Ranked variants of a minibinder against a SimA domain protein from Enterobacteriaceae

Target sequence: MKKLALALCFVAGTANAASSLKQICTDYTKYLGHVYGFAVSEDESMRKLLLADMKRLNLSEAMVPKEMYKATTDDAAKMYYSMFLNPDLNETNKGAFAQMVSYCEAGPDVMIPSWPVLVANGKVRKEDAGSSFMETINSDKFKNAPGMRHQPSRNTPEFKSCVAQKLAEEKRANPSVSQSALEVAAEAQCLNGNSSVNTSSTSTGAQSLKIKRCTYDKFYAMKKDSPNVPEANLMATAKSLCEDGY

Starting binder: MTEKEIKILKEMITEYVKEAKRRDDAGDPMTQSRPSTWVQIAFLQQVLFNQKRFDEVREILKML

All structures and outcomes here came from computer prediction, and none was measured in an experiment.

1. R34A and F54R together ranked far worse than the starting binder, the first parent. Binder F54, in helix 3, had rested against target P65 and E67, while binder R34, in helix 2, had only grazed target E243 and D244. The variant could not be placed reliably on the target. Losing the aromatic packing, or the positive charge near those acidic residues, could have been responsible, but the trial did not separate them.

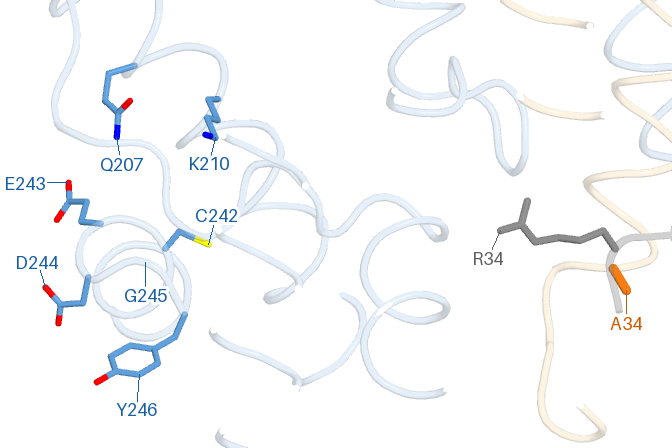
R34A near target E243 and D244, with the old side chain gray, the new one orange and target residues blue. Here and below, any dashes link polar atoms that lie close in one sampled model; the text counts only contacts that most of the models share.

2. R34K with F43H was predicted to be tolerated, ranking about level with the parent, which was kept. In binder helix 2, H43 retained the phenylalanine's contacts with target M100, Y103 and M111 but lost target F142, and the pose shifted. Binder K34 just reached target G245. A flat histidine ring could apparently do much of the phenylalanine's work in this hydrophobic patch.

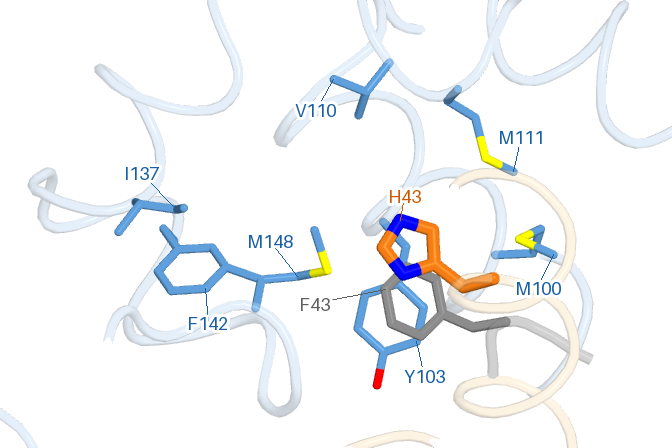
F43H among target M100, Y103, M111 and F142.

3. With E5Y and L64F, the modelled interface deteriorated. Binder Y5, in helix 1, lay against target M134 just as the glutamate had. At the binder's C terminus, L64 had contacted target A76, whereas F64 found no consistent partner. The pose moved, and binder Q46 lost its hydrogen bond to target Y28. Neither larger ring reached a new partner to offset these losses.

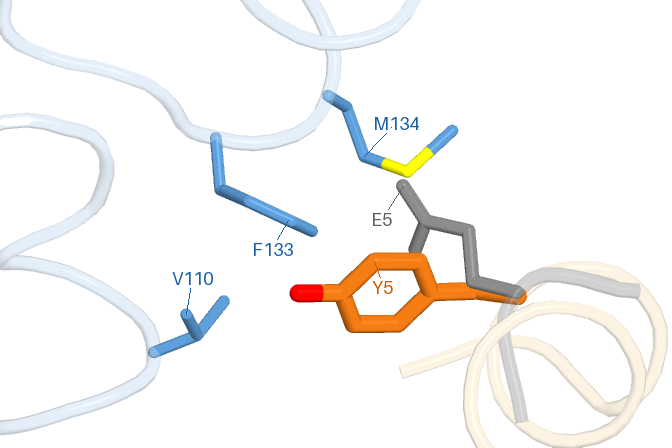
E5Y beside target F133 and M134, with the old binder laid onto the new pose.

4. The calculation strongly disfavored E5R plus Y16E, both in binder helix 1. E5 had leaned on target M134, and Y16 had made no lasting contact with the target. No dependable binding mode emerged for the variant. The charge reversal or an effect on the binder's own fold may have mattered, but the contacts did not explain so large a drop.

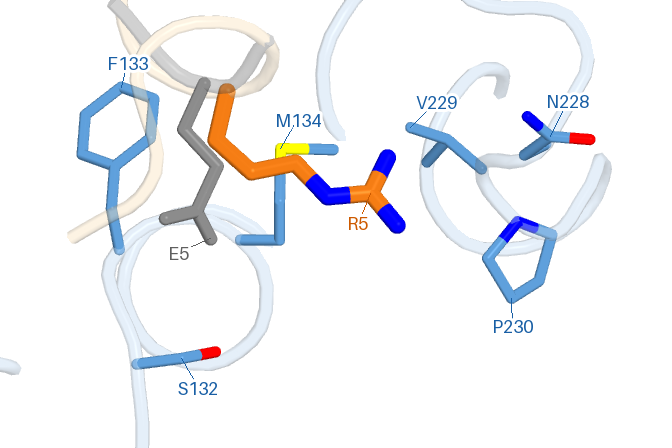
E5R near target S132, F133 and M134, with the variant laid onto the parent's pose.

5. M1Q and E11T also ranked far below the parent. Binder M1 had sat against target F133, while E11, in binder helix 1, had no regular partner on the target. The variant's position was uncertain. A polar amide might suit that aromatic ring less well than methionine, and threonine tends to weaken helices, so either change could have contributed.

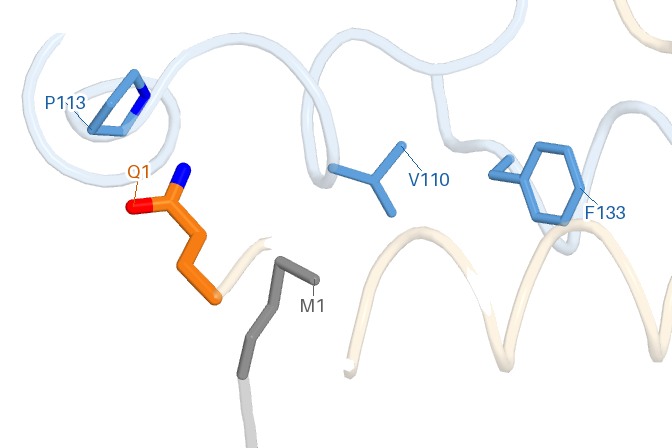
M1Q with target V110, P113 and F133.

6. V39W and Q46T, both in binder helix 2, were predicted to be damaging. V39 had nestled among target A96, Q99, M100 and Y103; the tryptophan gave up M100 and reached target Y80 in a shifted pose. Binder T46 kept the contact with target L32 and the hydrogen bond to target Y81, but lost the bond to target Y28. Extra bulk at 39 and shorter reach at 46 were both plausible causes.

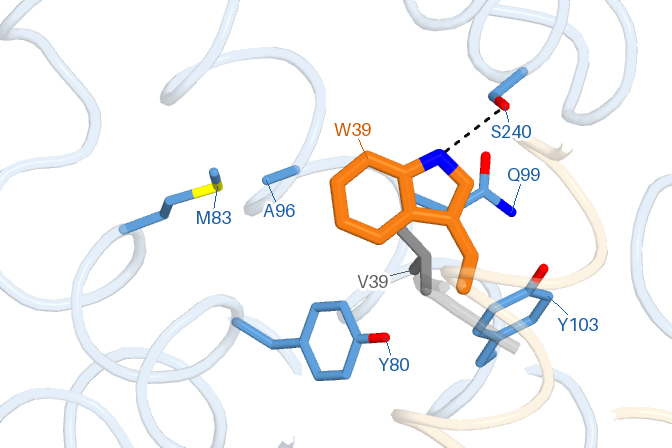
V39W among target Y80, A96, Q99 and Y103, with the old binder laid onto the new pose.

7. Combining K4N with I41W ranked worse. Binder position 4, in helix 1, had no stable target contact with either side chain. In helix 2, I41 had packed against target Y80, but W41 only skimmed it. As the pose shifted, binder F43 left target F142 and binder V47 left target F133, suggesting that the larger ring was hard to accommodate.

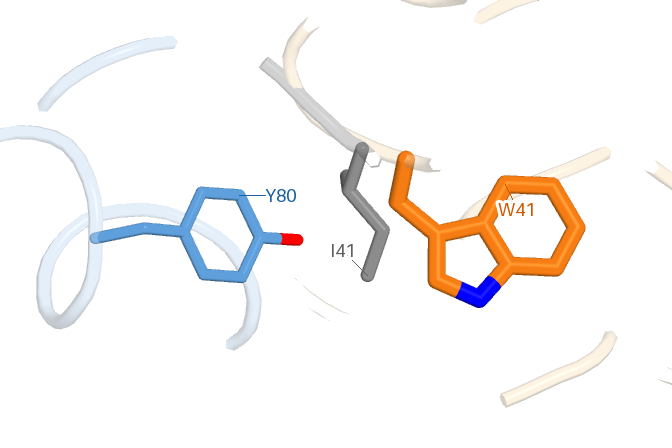
I41W next to target Y80.

8. E5L with N50Y was disfavored by the calculation. Binder L5 kept target M134 and added target F133. In binder helix 2, N50 had hydrogen-bonded to the backbone of target V110 and M111; Y50 bonded instead to that of target P113, still packing against the proline. Binder Q46 lost its hydrogen bond to target Y81. The longer tyrosine may have displaced the helix, although its effect was not isolated.

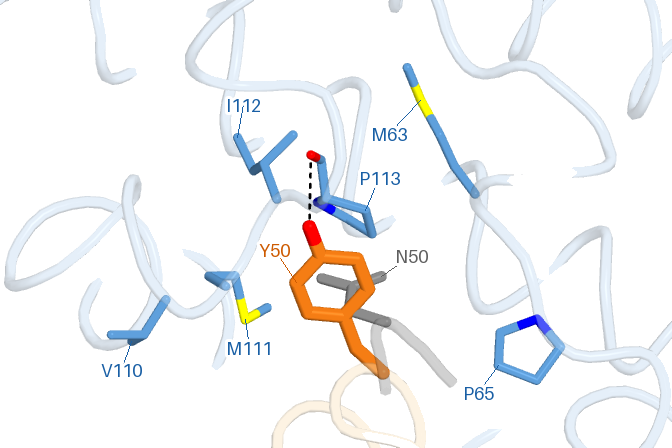
N50Y alongside target V110, M111 and P113.

9. The modelled interface deteriorated sharply with L44E and N50S, both in binder helix 2. L44 had lightly brushed target F133, and N50 had bonded to the target backbone at V110 and M111. No trustworthy complex was obtained. Putting a carboxylate in place of leucine near an aromatic surface was a plausible cost, though serine may also have contributed.

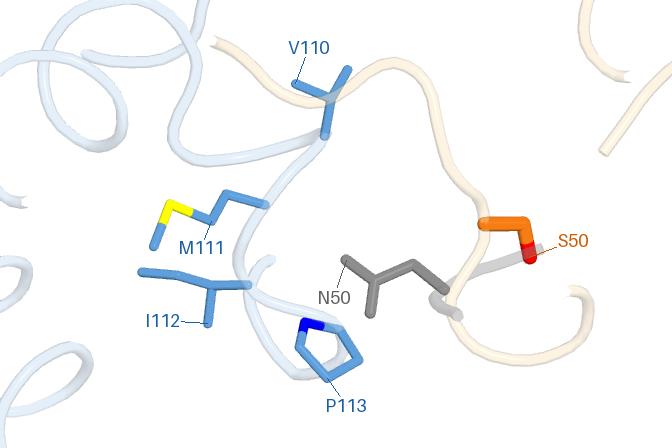
N50S near target V110 to P113, with the variant laid onto the parent's pose.

10. D28E and R58M ranked better, and this variant became the parent. In binder helix 3, R58 had made only glancing contact with target E67, K70 and D74, whereas M58 settled against target A71. Binder loop residue 28 went from no regular contact to a faint one with target V184. In the shifted pose, binder S36 gained a hydrogen bond to target Q99 and binder Q45 met target Y80. The benefit may have come from this reseating as much as from either side chain.

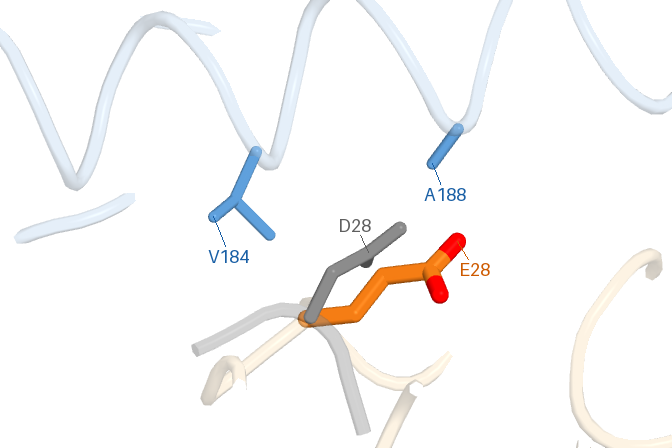
D28E near target V184 and A188, with the old binder laid onto the new pose.

11. F43E with K52N was predicted to be severely damaging. Binder F43 had been surrounded by target M100, Y103, M111, F133 and F142, while K52, in a binder loop, had scarcely reached target A62. The variant had no reliable placement. Burying a charge among those nonpolar and aromatic groups seemed the likelier problem, given that histidine had been tolerated there in trial 2.

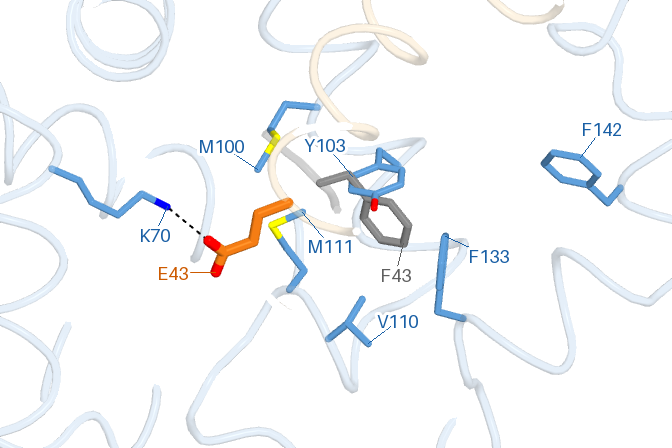
F43E among target M100, Y103, M111, F133 and F142.

12. The calculation favored P35A plus N50A, and both were carried forward. Each alanine made less contact than the residue it replaced in binder helix 2: A35 only brushed target M83 and T92, and A50 gave up the bonds to the backbone of target V110 and M111. However, binder W38 and V39 gained packing with target M83, and binder Y16 with target F142. Alanine favors helices, so a better-formed helix 2 may have outweighed the lost contacts.

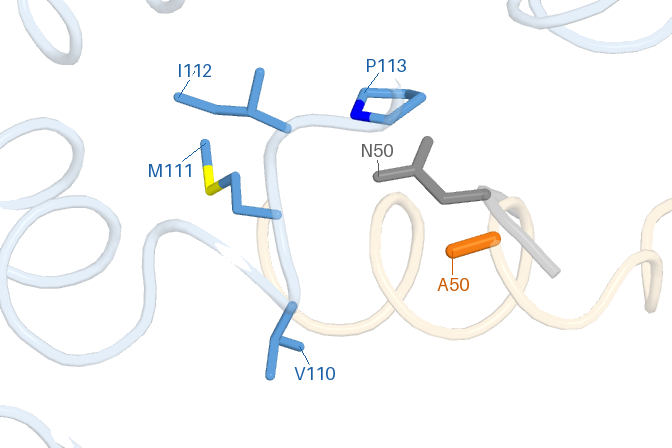
N50A beside target V110, M111 and P113.

13. With L9A and the reversion M58R, the modelled interface improved, giving a new parent. In binder helix 1, A9 kept target F133 but lost target I137, and binder E5 and M12 gained contact with F133 as the pose shifted. The restored R58 now lay against target A71 and hydrogen-bonded to the backbone of target K70. The smaller residue at 9 may have let helix 1 settle differently. Methionine at 58 was evidently not required in this background.

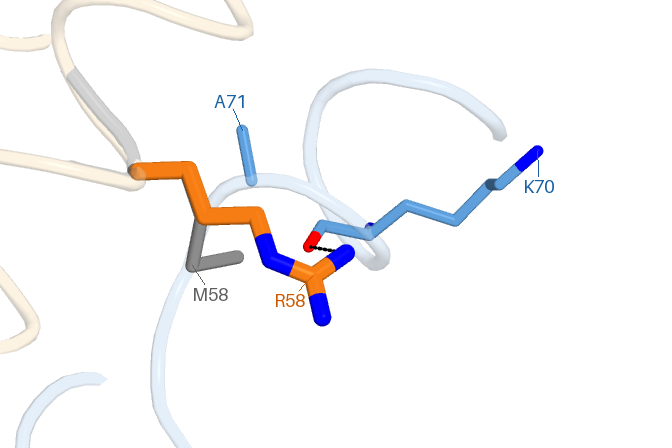
M58R with target K70 and A71, the old binder laid onto the new pose.

14. R23K and L44I left the ranking essentially unchanged and were not adopted. In binder helix 1, K23 grazed target Q151 as arginine had, and also target S240. Binder I44 preserved the leucine's packing against target F133. Both changes conserved the side chain's chemistry, which probably explained the small effect.

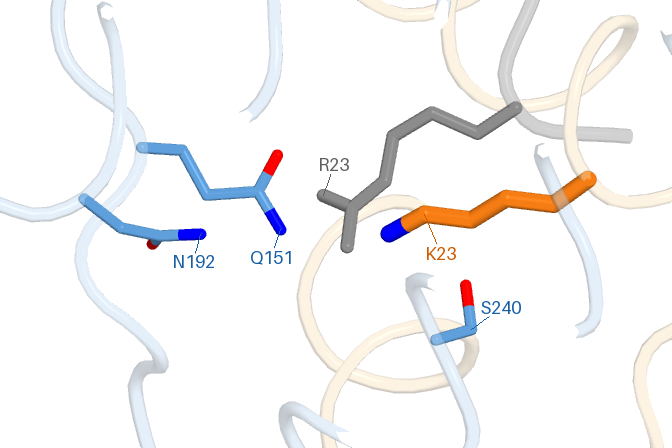
R23K near target Q151, N192 and S240.

15. R22Y together with L61S ranked worse than the parent. Binder R22, in helix 1, had sat close to the like charge of target R154; tyrosine removed that pairing but made only slight contact with target V184. In binder helix 3, L61 had rested on target T72, whereas S61 met target A71. Binder W38 also lost target A76, and binder V39 lost target M83. Poorer nonpolar packing may have outweighed any electrostatic relief.

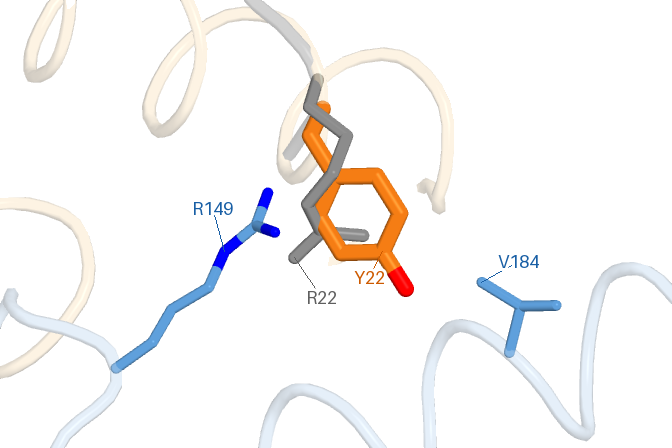
R22Y near target R149 and V184, with the old binder laid onto the new pose.

16. T37L and the reversion A50N came out about even with the parent, which stayed in place. Binder L37, in helix 2, made fuller contact with target Q151 than threonine had. Binder N50 recovered its bonds to the backbone of target V110 and M111 and its packing with target P113. The added contacts brought no net gain, perhaps because asparagine trades helix stability for hydrogen bonding.

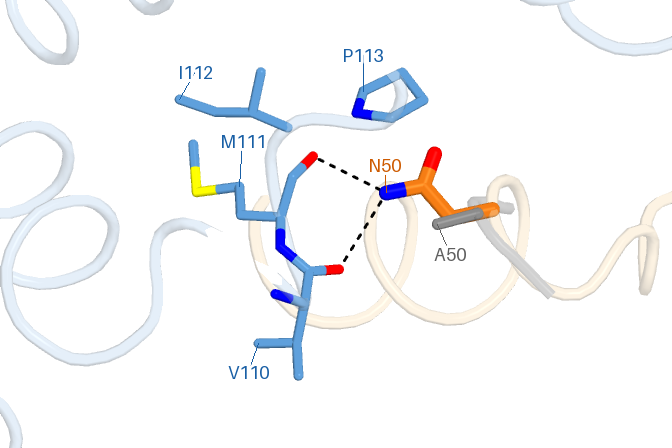
A50N alongside target V110, M111 and P113.

17. R23S with Q46E was heavily disfavored by the calculation. Binder position 23 lost only a marginal contact with target Q151. Binder Q46 had hydrogen-bonded to target Y28 and touched target L32, but E46 ended up by target Q99, P146 and G147 in an altered pose. Since glutamate resembles glutamine in shape, its charge or lack of a hydrogen-bond donor was a likely cause, though R23S could not be excluded.

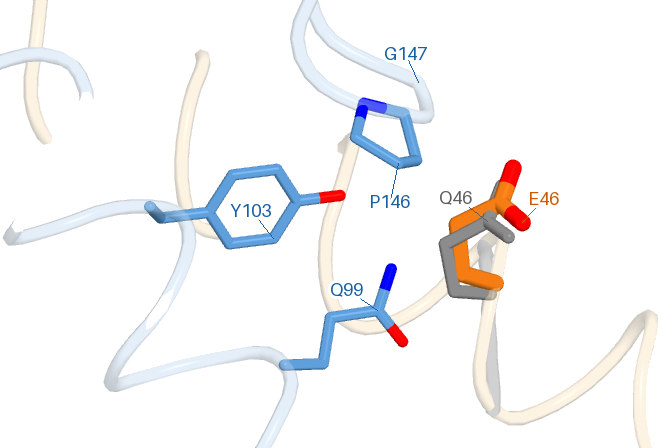
Q46E with target Q99, P146 and G147, the old binder laid onto the new pose.

18. R22D and R23Q were predicted to be tolerated, with no real change in rank, and the parent was retained. Binder D22 removed the like-charge pairing with target R154 but only just reached that residue, and binder Q23 remained at the fringe of target Q151. Even a charge reversal made little difference in this pair, suggesting that these positions contributed little.

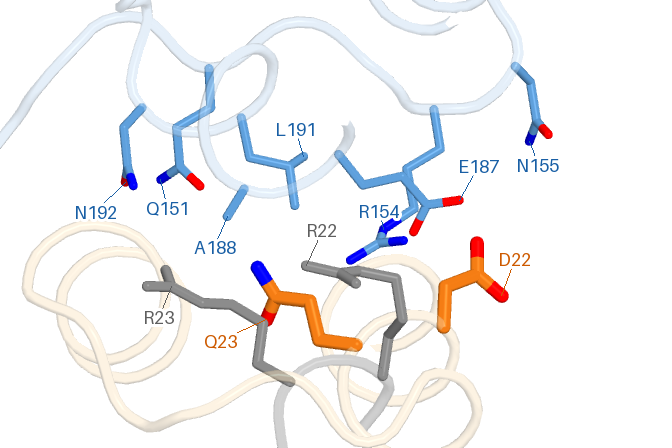
R22D and R23Q near target Q151, R154 and N155.

The best design overall was the variant from trial 13, which ranked far better than the start and had a confidently predicted interface. It carried L9A, D28E, P35A and N50A, with position 58 back at arginine.

Final binder: MTEKEIKIAKEMITEYVKEAKRRDDAGEPMTQSRASTWVQIAFLQQVLFAQKRFDEVREILKML

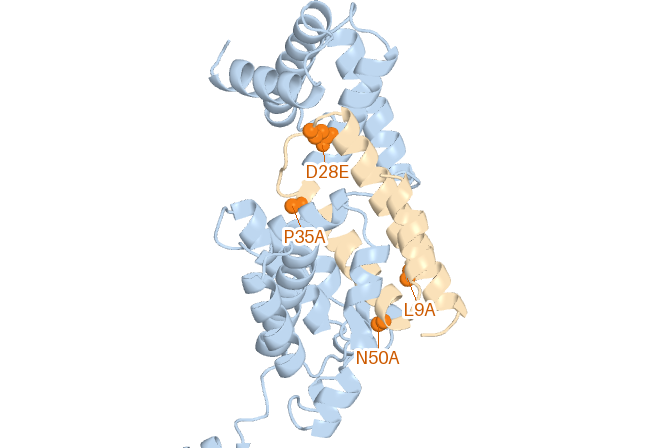
The whole final complex, with the target pale blue, the binder pale orange and side chains that differ from the start as orange spheres.

The predictions favored a binder built around a hydrophobic face on helix 2. Binder W38, V39, A42 and F43 covered the patch formed by target Y80, M83, M100, Y103 and their neighbors. An uncharged ring suited position 43, and compact side chains appeared preferable at 39 and 41. Neutral amides supplied hydrogen bonds, from binder Q45 to target Y36, T72 and Y80, and from binder Q46 to target Y28. Alanines at 35 and 50 were favored as a pair, although asparagine at 50 remained acceptable.

Around this core, binder M1, A9, M12, L44 and V47 offered nonpolar surfaces to target F133, with isoleucine also tolerated at 44. Binder F49, F54, R58 and L61 covered the target stretch from E67 to T72, mostly through aromatic and aliphatic packing.

The predictions most strongly disfavored variants that introduced charge at binder 43, 44, 46 or 54, along with the pairs E5R/Y16E and M1Q/E11T. Variants with bulky aromatics at 5, 39, 41, 50 or 64 also ranked lower. Because every change came with a partner, these preferences remained inferences, but they pointed toward a well-formed helix with a snug, uncharged contact face.